A nanobody against an HTH gntR-type protein from Actinocatenispora sera

The target, an HTH gntR-type domain-containing protein, has this sequence: MNPDVPLYAWEQIRELIRGRVDDGTYQGKLPAEVDLAAELGVARGTVRHALTDLVAAGVLVSVRGLGYFVARNRP

The starting design is a 120-residue nanobody: QVQLVESGGGLVQAGGSLRLSCAASGSKFGFEQMGWYRQAPGKQREVVATSFLDGSTEYADSVKGRFTISRDNDKNTVDLQMNNLKPEDTADYYCRAVHVSGSLDADIYWGQGTQVTVSS

The two are predicted to dock like this:
Amino acid sequence: MNPDVPLYAWEQIRELIRGRVDDGTYQGKLPAEVDLAAELGVARGTVRHALTDLVAAGVLVSVRGLGYFVARNRP
Amino acid sequence: QVQLVESGGGLVQAGGSLRLSCAASGSKFGFEQMGWYRQAPGKQREVVATSFLDGSTEYADSVKGRFTISRDNDKNTVDLQMNNLKPEDTADYYCRAVHVSGSLDADIYWGQGTQVTVSS
């Protein structure tokens, strides 16, 4: 595996968002997909792909009608 | 302190039925989402069924038509009726509830799980 192979755009966005969760920039509700797409200069579908992957990983939770949130797994 | 307690798991022959129940106690609030997940040995936990606050439901393709989720918002319970069970349905089944607290935070609660074993 070549460690210098660049990530796909959605994977780069995924890692950026994960970093913001890890460093506390996002602590609760995330900006909407459209706002993130505008901020990051990427297609909305690219943002959605990244967010969906982070939901599958348990980093985020999608709450129908409210958007995406940092997942707070309670004890 | 919120606690989710599952019940209804067990051993059943293929083609049989089981009903899982989950009760949330210690909560003074309802949940935006309640659902069932399962994890078979050596596999990742996967969603089985979700019940949303508006009364809509979603199911994994592998269980659609065989499983039915229902919830009682007054009692904070969610049930999973499992019919026509297959050996592939063998797994630990977990109740999950999501509450959006403080309008900004999503709290996720998990039960301890109940085992379902479907014999061929």

The site combines target strand residues, including V61, V63, L66 and F69, with loop residues K29, R64 and A71 to R74, so it offers both hydrophobic surface and positive charge. The nanobody's CDR3 runs alongside target R72 to R74, pairing backbone to backbone, while CDR1 and CDR2 gather around target V63 and R64. Numbering is sequential along each chain and follows no antibody scheme.

All structures and all gains or losses in binding are computed, and none has been measured. Every substitution is in the binder, and each variant is built on and compared with the incumbent, the best design so far.

E32I, in CDR1, gives a predicted loss. Isoleucine rests against target V63 as the glutamate did, but binder V100 loses contact with target L66. The branched side chain may disturb the neighbouring CDR3 without adding useful contact of its own.

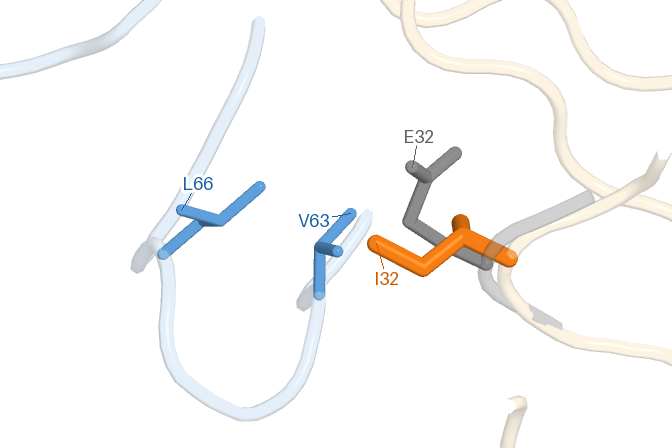
E32I beside target V63 and L66, with the old side chain gray, the new one orange and target residues blue. Only one of the repeated predictions is pictured each time, with dashes for its possible hydrogen bonds; the text goes by what most predictions agree on, which may be fewer bonds.

R96K, D105S and D107A together bring a large predicted loss. Binder R96 only grazes target V61 in the incumbent, whereas both aspartates form salt bridges with target R72. The variant cannot be placed reliably on the target. Removing acid from beside a basic loop is a plausible cause, but the three CDR3 substitutions cannot be separated.

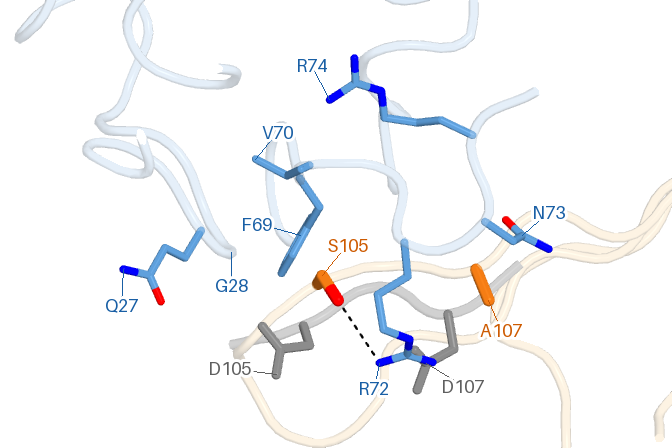
D105S and D107A with the target loop R72 to R74 and nearby Q27, G28 and F69.

With I108P the predicted loss is also large. The isoleucine lies against target V61 and A71, and its backbone hydrogen-bonds to target R72 and R74. Proline has no amide hydrogen to donate and restricts the backbone, which probably breaks this pairing. No dependable bound arrangement emerges.

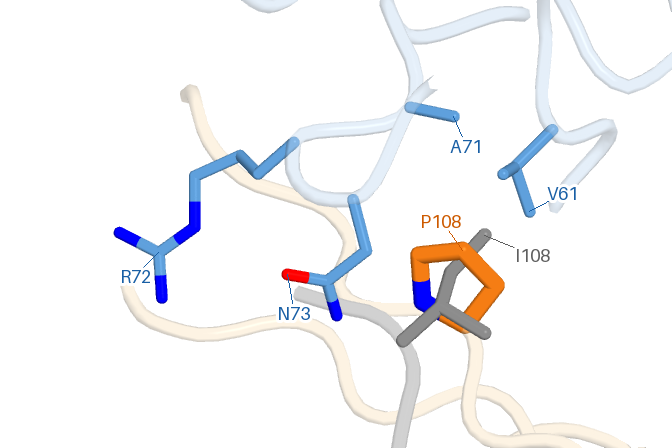
I108P among target V61, A71, R72 and N73.

Y109Q causes a large predicted loss. The tyrosine lies against target R74, and an aromatic ring is a good partner for arginine's flat, charged end. Glutamine offers no such face, although the variant's placement is too uncertain to show what it does instead.

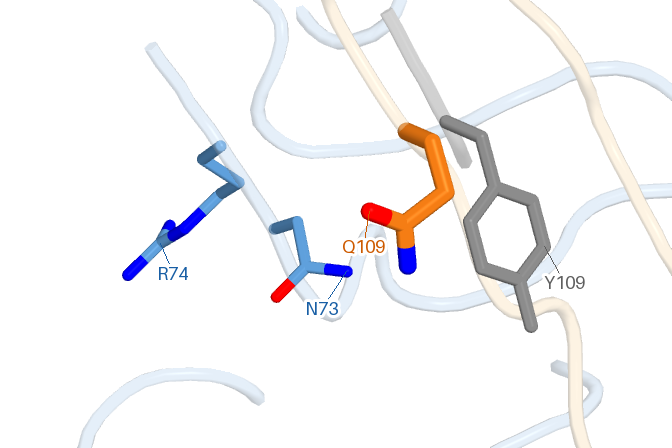
Y109Q next to target N73 and R74.

D107T leads to a large predicted loss. Threonine keeps the aspartate's contact with target R74 but cannot make its salt bridge with target R72. Since this is a single substitution, it suggests that negative charge matters at this spot between the arginines.

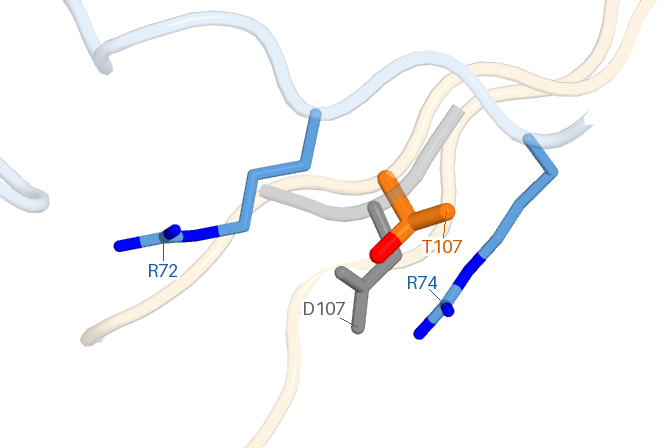
D107T with target R72 and R74.

D105Y yields a predicted gain and becomes the incumbent. This aspartate also gives up a salt bridge with target R72, but the tyrosine stays against that arginine and reaches target Q27 and G28 as well. The broader contact appears to outweigh the lost charge, perhaps because binder D107 still supplies an acid for the same arginine.

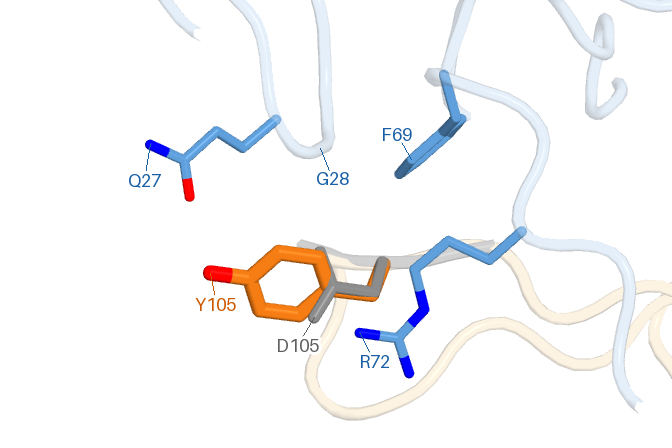
D105Y among target Q27, G28, F69 and R72.

Q33E, S56G and V98I together produce a further predicted gain, and all three are carried forward. Binder E33 keeps the glutamine's hydrogen bond to the backbone of target R64 but drops the one to target S62. Glycine at 56 gives up serine's hydrogen bond to target R64, and binder D54 now forms a salt bridge with that arginine. Binder I98 only brushes target V61 and V63, where valine sat firmly against the former, and binder W110 loses its hydrogen bond to target N73. More acidic surroundings for target R64 may help, but no one substitution can take the credit.

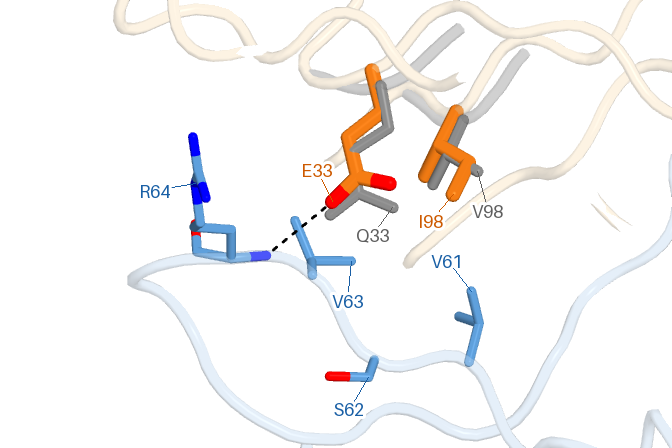
Q33E and V98I along target V61, S62, V63 and R64.

G30I makes no appreciable predicted difference, so the incumbent stays. Neither glycine nor isoleucine at this CDR1 position keeps in touch with the target, and the added hydrophobic bulk has no target surface to cover.

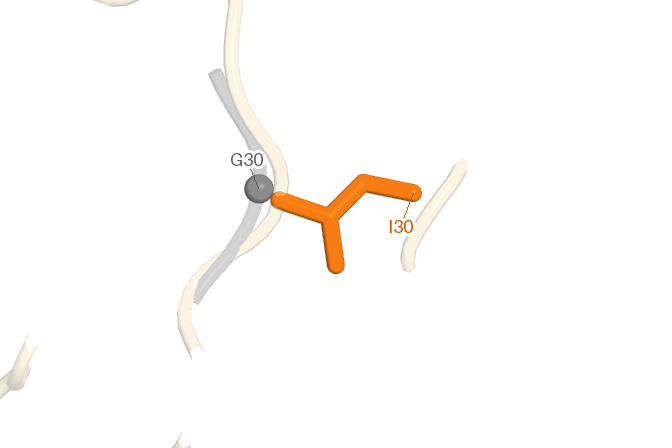
G30I, with no target residue close enough to be drawn.

Combining G56S, Y105F and Y109N results in a predicted loss. The restored serine hydrogen-bonds to target R64 again, and binder D54 loses its salt bridge there. Phenylalanine at 105 covers the same target residues as tyrosine, and asparagine at 109 still meets target R74, though without a ring. This variant alone cannot show which change is costly.

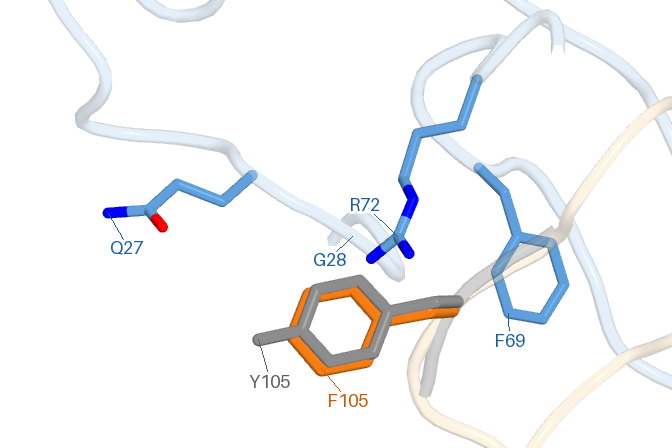
Y105F among target Q27, G28, F69 and R72.

Predicted binding is essentially unchanged by E32N. Asparagine makes only glancing contact with target V63 and L66, in place of glutamate's firmer contact with target V63. The charge at binder position 32 therefore seems dispensable, and a small polar residue is tolerated where isoleucine, in the starting design, was costly.

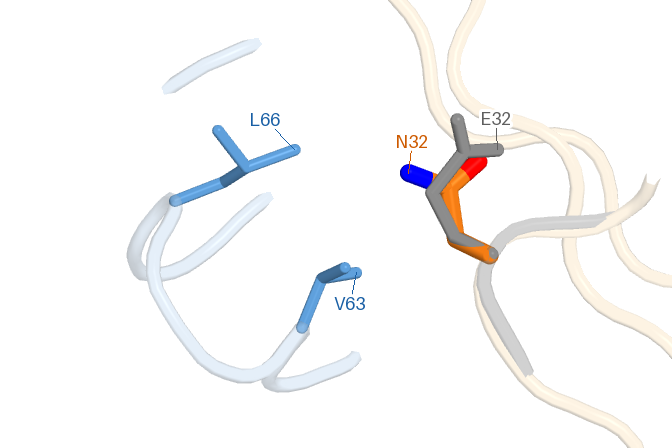
E32N near target V63 and L66.

E58S, L104N and I108V together leave predicted binding about level. Serine at 58 forfeits a salt bridge with target R64. Asparagine at 104 keeps the hydrogen bond to target K29, which runs between backbones. Valine at 108 preserves isoleucine's backbone pairing and its contacts with target V61 and A71, and adds target N73, while binder I98 settles against target V61. Each change may be mild, or their effects may cancel.

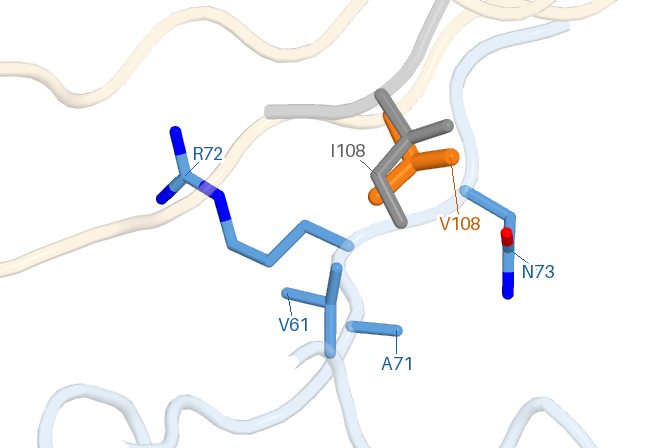
I108V among target V61, A71, R72 and N73.

A large predicted loss follows I108N. The backbone hydrogen bonds to target R72 and R74 survive, as does contact with target V61, and asparagine even adds a hydrogen bond to target N73. Contact with target A71 disappears, however. A polar amide probably suits this hydrophobic patch poorly, and the new hydrogen bond does not compensate.

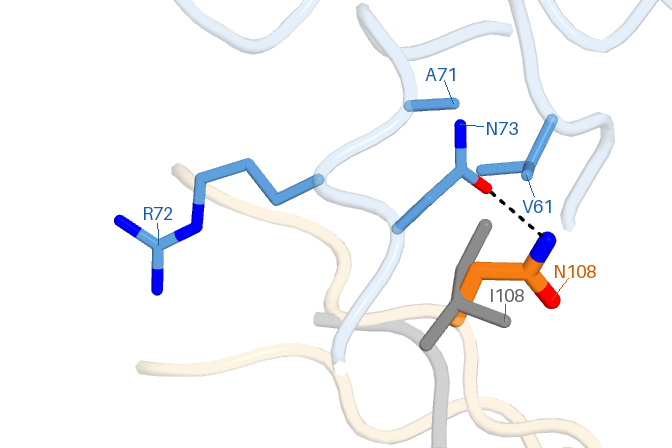
I108N among target V61, A71, R72 and N73.

D54Q, in CDR2, is neutral in the prediction. Glutamine has no lasting contact with the target, so the salt bridge with target R64 is gone, but binder E58 now lies more closely against that arginine. The two acids may be partly redundant, and this salt bridge alone is unlikely to explain the earlier gain.

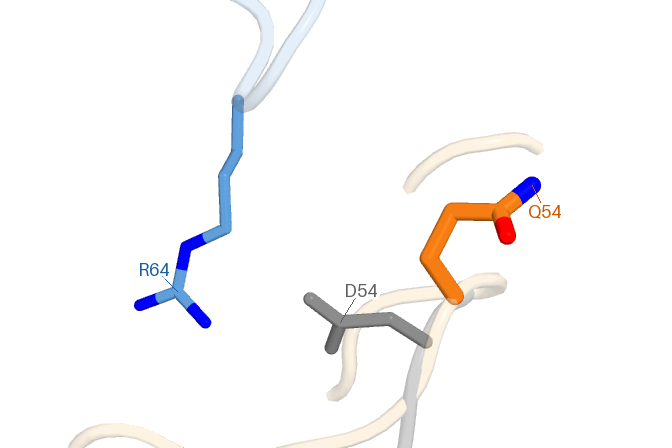
D54Q beside target R64.

L104G, Y105R and Y109H together incur a large predicted loss. Glycine keeps the backbone bond to target K29, and histidine still lies against target R74. Arginine at 105 hydrogen-bonds to target Q27, but loses tyrosine's contact with target G28 and puts positive charge close to target R72. Repulsion is a reasonable suspect, though the other two substitutions may contribute.

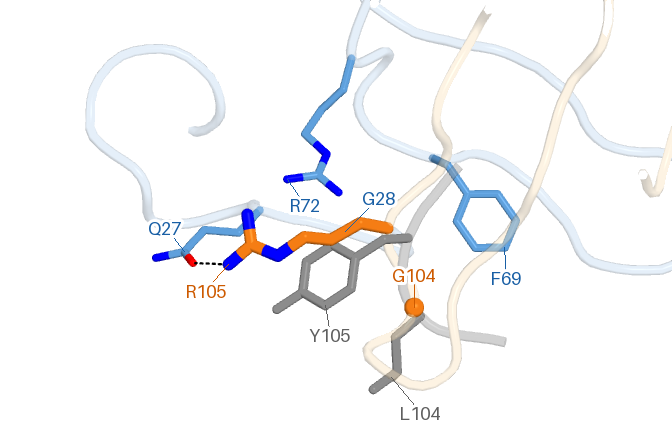
Y105R and L104G with target Q27, G28, F69 and R72.

G56R brings neither a predicted gain nor a loss. Where glycine scarcely reached target R64, the new arginine lies against it despite their like charges. Added contact may offset the repulsion, or nearby binder acids may soften it. Either way, like charges close together are not always costly.

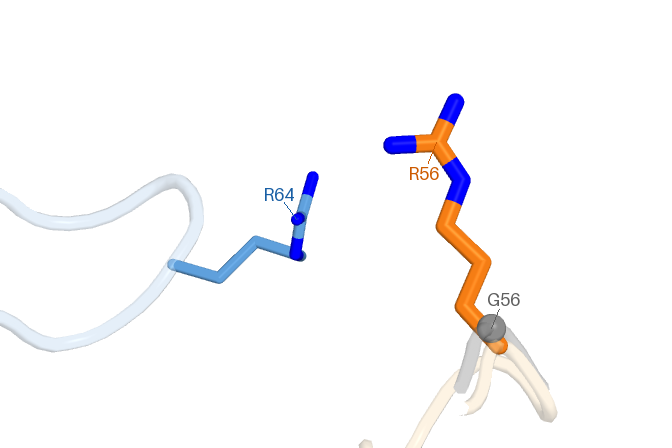
G56R next to target R64.

On its own, Y109N gives a predicted loss. Asparagine remains in contact with target R74, so the difference presumably lies in how well a small amide covers the arginine compared with a ring. This could account for the loss in the earlier variant containing Y109N. It also agrees in direction with Y109Q, which was tried on the starting design.

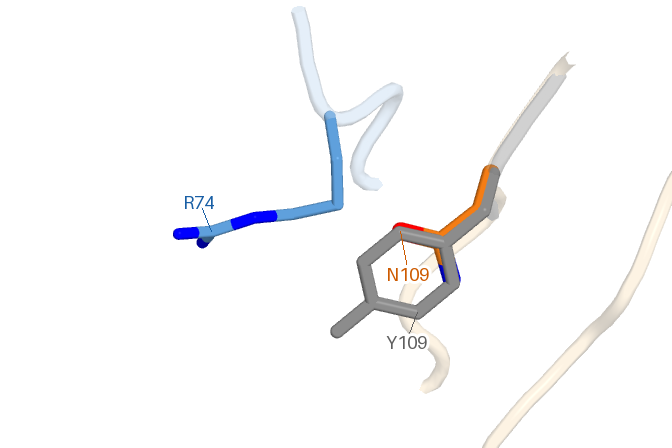
Y109N beside target R74.

For I98F, the predicted loss is large. Phenylalanine presses against target V61 and V63, which isoleucine only brushes, but binder E33 loses its hydrogen bond to the backbone of target R64 and binder E58 loses its salt bridge with the same residue. The ring seems too bulky, gaining local contact while displacing the neighbouring polar contacts.

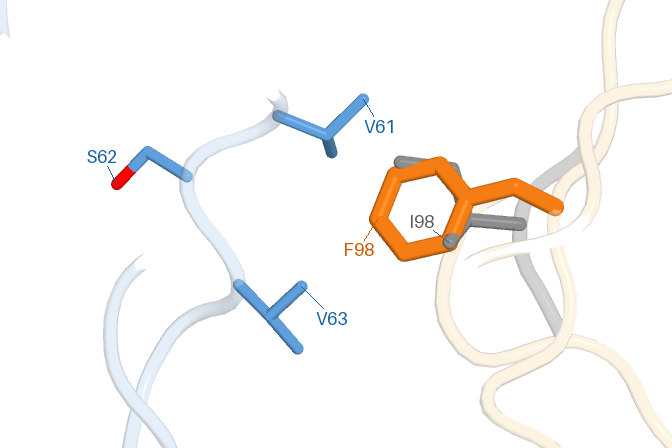
I98F against target V61, S62 and V63.

E32N, S101T and I108V in combination show no clear predicted change. Asparagine at 32 again skims target V63 and L66, and position 101 stays clear of the target as either serine or threonine. Valine at 108 retains the backbone pairing and the contacts with target V61 and A71, with binder I98 again closer to target V61. This supports valine as a workable alternative to isoleucine.

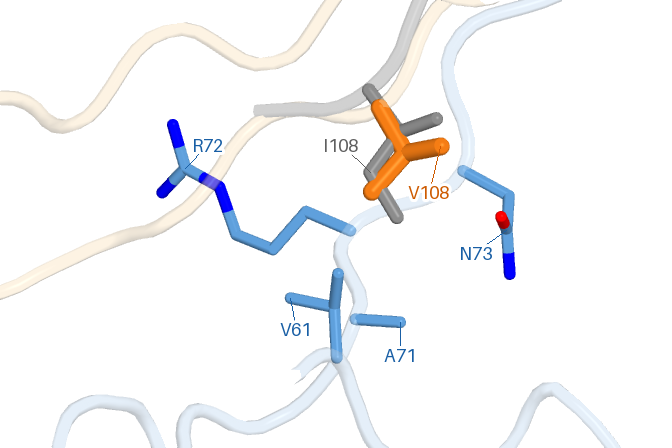
I108V with target V61, A71, R72 and N73.

L104G alone produces a predicted loss. The backbone bond to target K29 persists, but contacts shift along CDR3. Binder I98, S101 and Y105 gain contacts with target V61, R72 and V70 respectively, while binder V100 leaves target L66 and binder I108 leaves target A71. Glycine's flexibility may loosen the loop, which would fit the tolerance of asparagine here in an earlier combination.

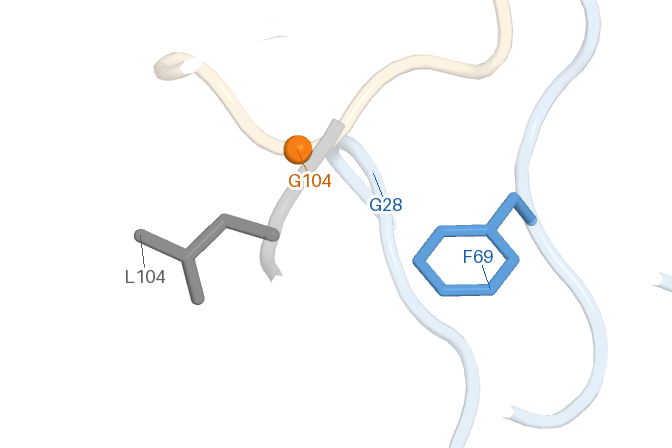
L104G near target G28 and F69.

The best design overall carries Q33E, S56G, V98I and D105Y. It shows a predicted gain over the starting design, and its interface is modelled with confidence.

Its sequence is: QVQLVESGGGLVQAGGSLRLSCAASGSKFGFEEMGWYRQAPGKQREVVATSFLDGGTEYADSVKGRFTISRDNDKNTVDLQMNNLKPEDTADYYCRAIHVSGSLYADIYWGQGTQVTVSS

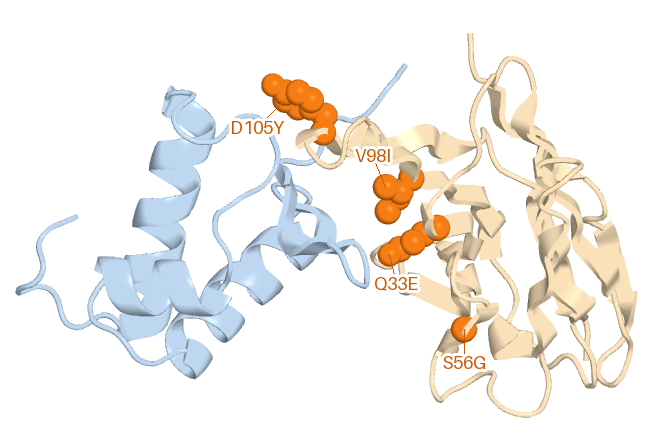
The final complex, with the target pale blue, the binder pale orange and side chains that differ from the start as orange spheres.

The predictions favor a binder whose CDR3 pairs its backbone with target R72 and R74, through binder positions 106 and 108, and with target K29, through position 104. Along this stretch they favor an aromatic residue at 105 reaching target Q27, G28 and R72, aspartate at 107 salt-bridging target R72 and R74, isoleucine or probably valine at 108 over target V61 and A71, and tyrosine at 109 against target R74. Binder V100 covers target V63, L66 and F69, although it was never varied.

Around target R64 the predictions are more forgiving. The best design surrounds it with binder E33, F52, D54 and E58, yet D54 can be replaced at little predicted cost, as can E58 in combination with other changes. Positions 30 and 56, and probably 101, also have some latitude.

The predictions argue against removing the acid at 107, proline or a polar amide at 108, an amide in place of the ring at 109, glycine at 104, a bulky ring at 98 and isoleucine at 32. Arginine at 105 is suspect, though it was tried only in combination. An added contact is unlikely to help if it unsettles the hydrophobic fit of CDR3 or the polar contacts beside it.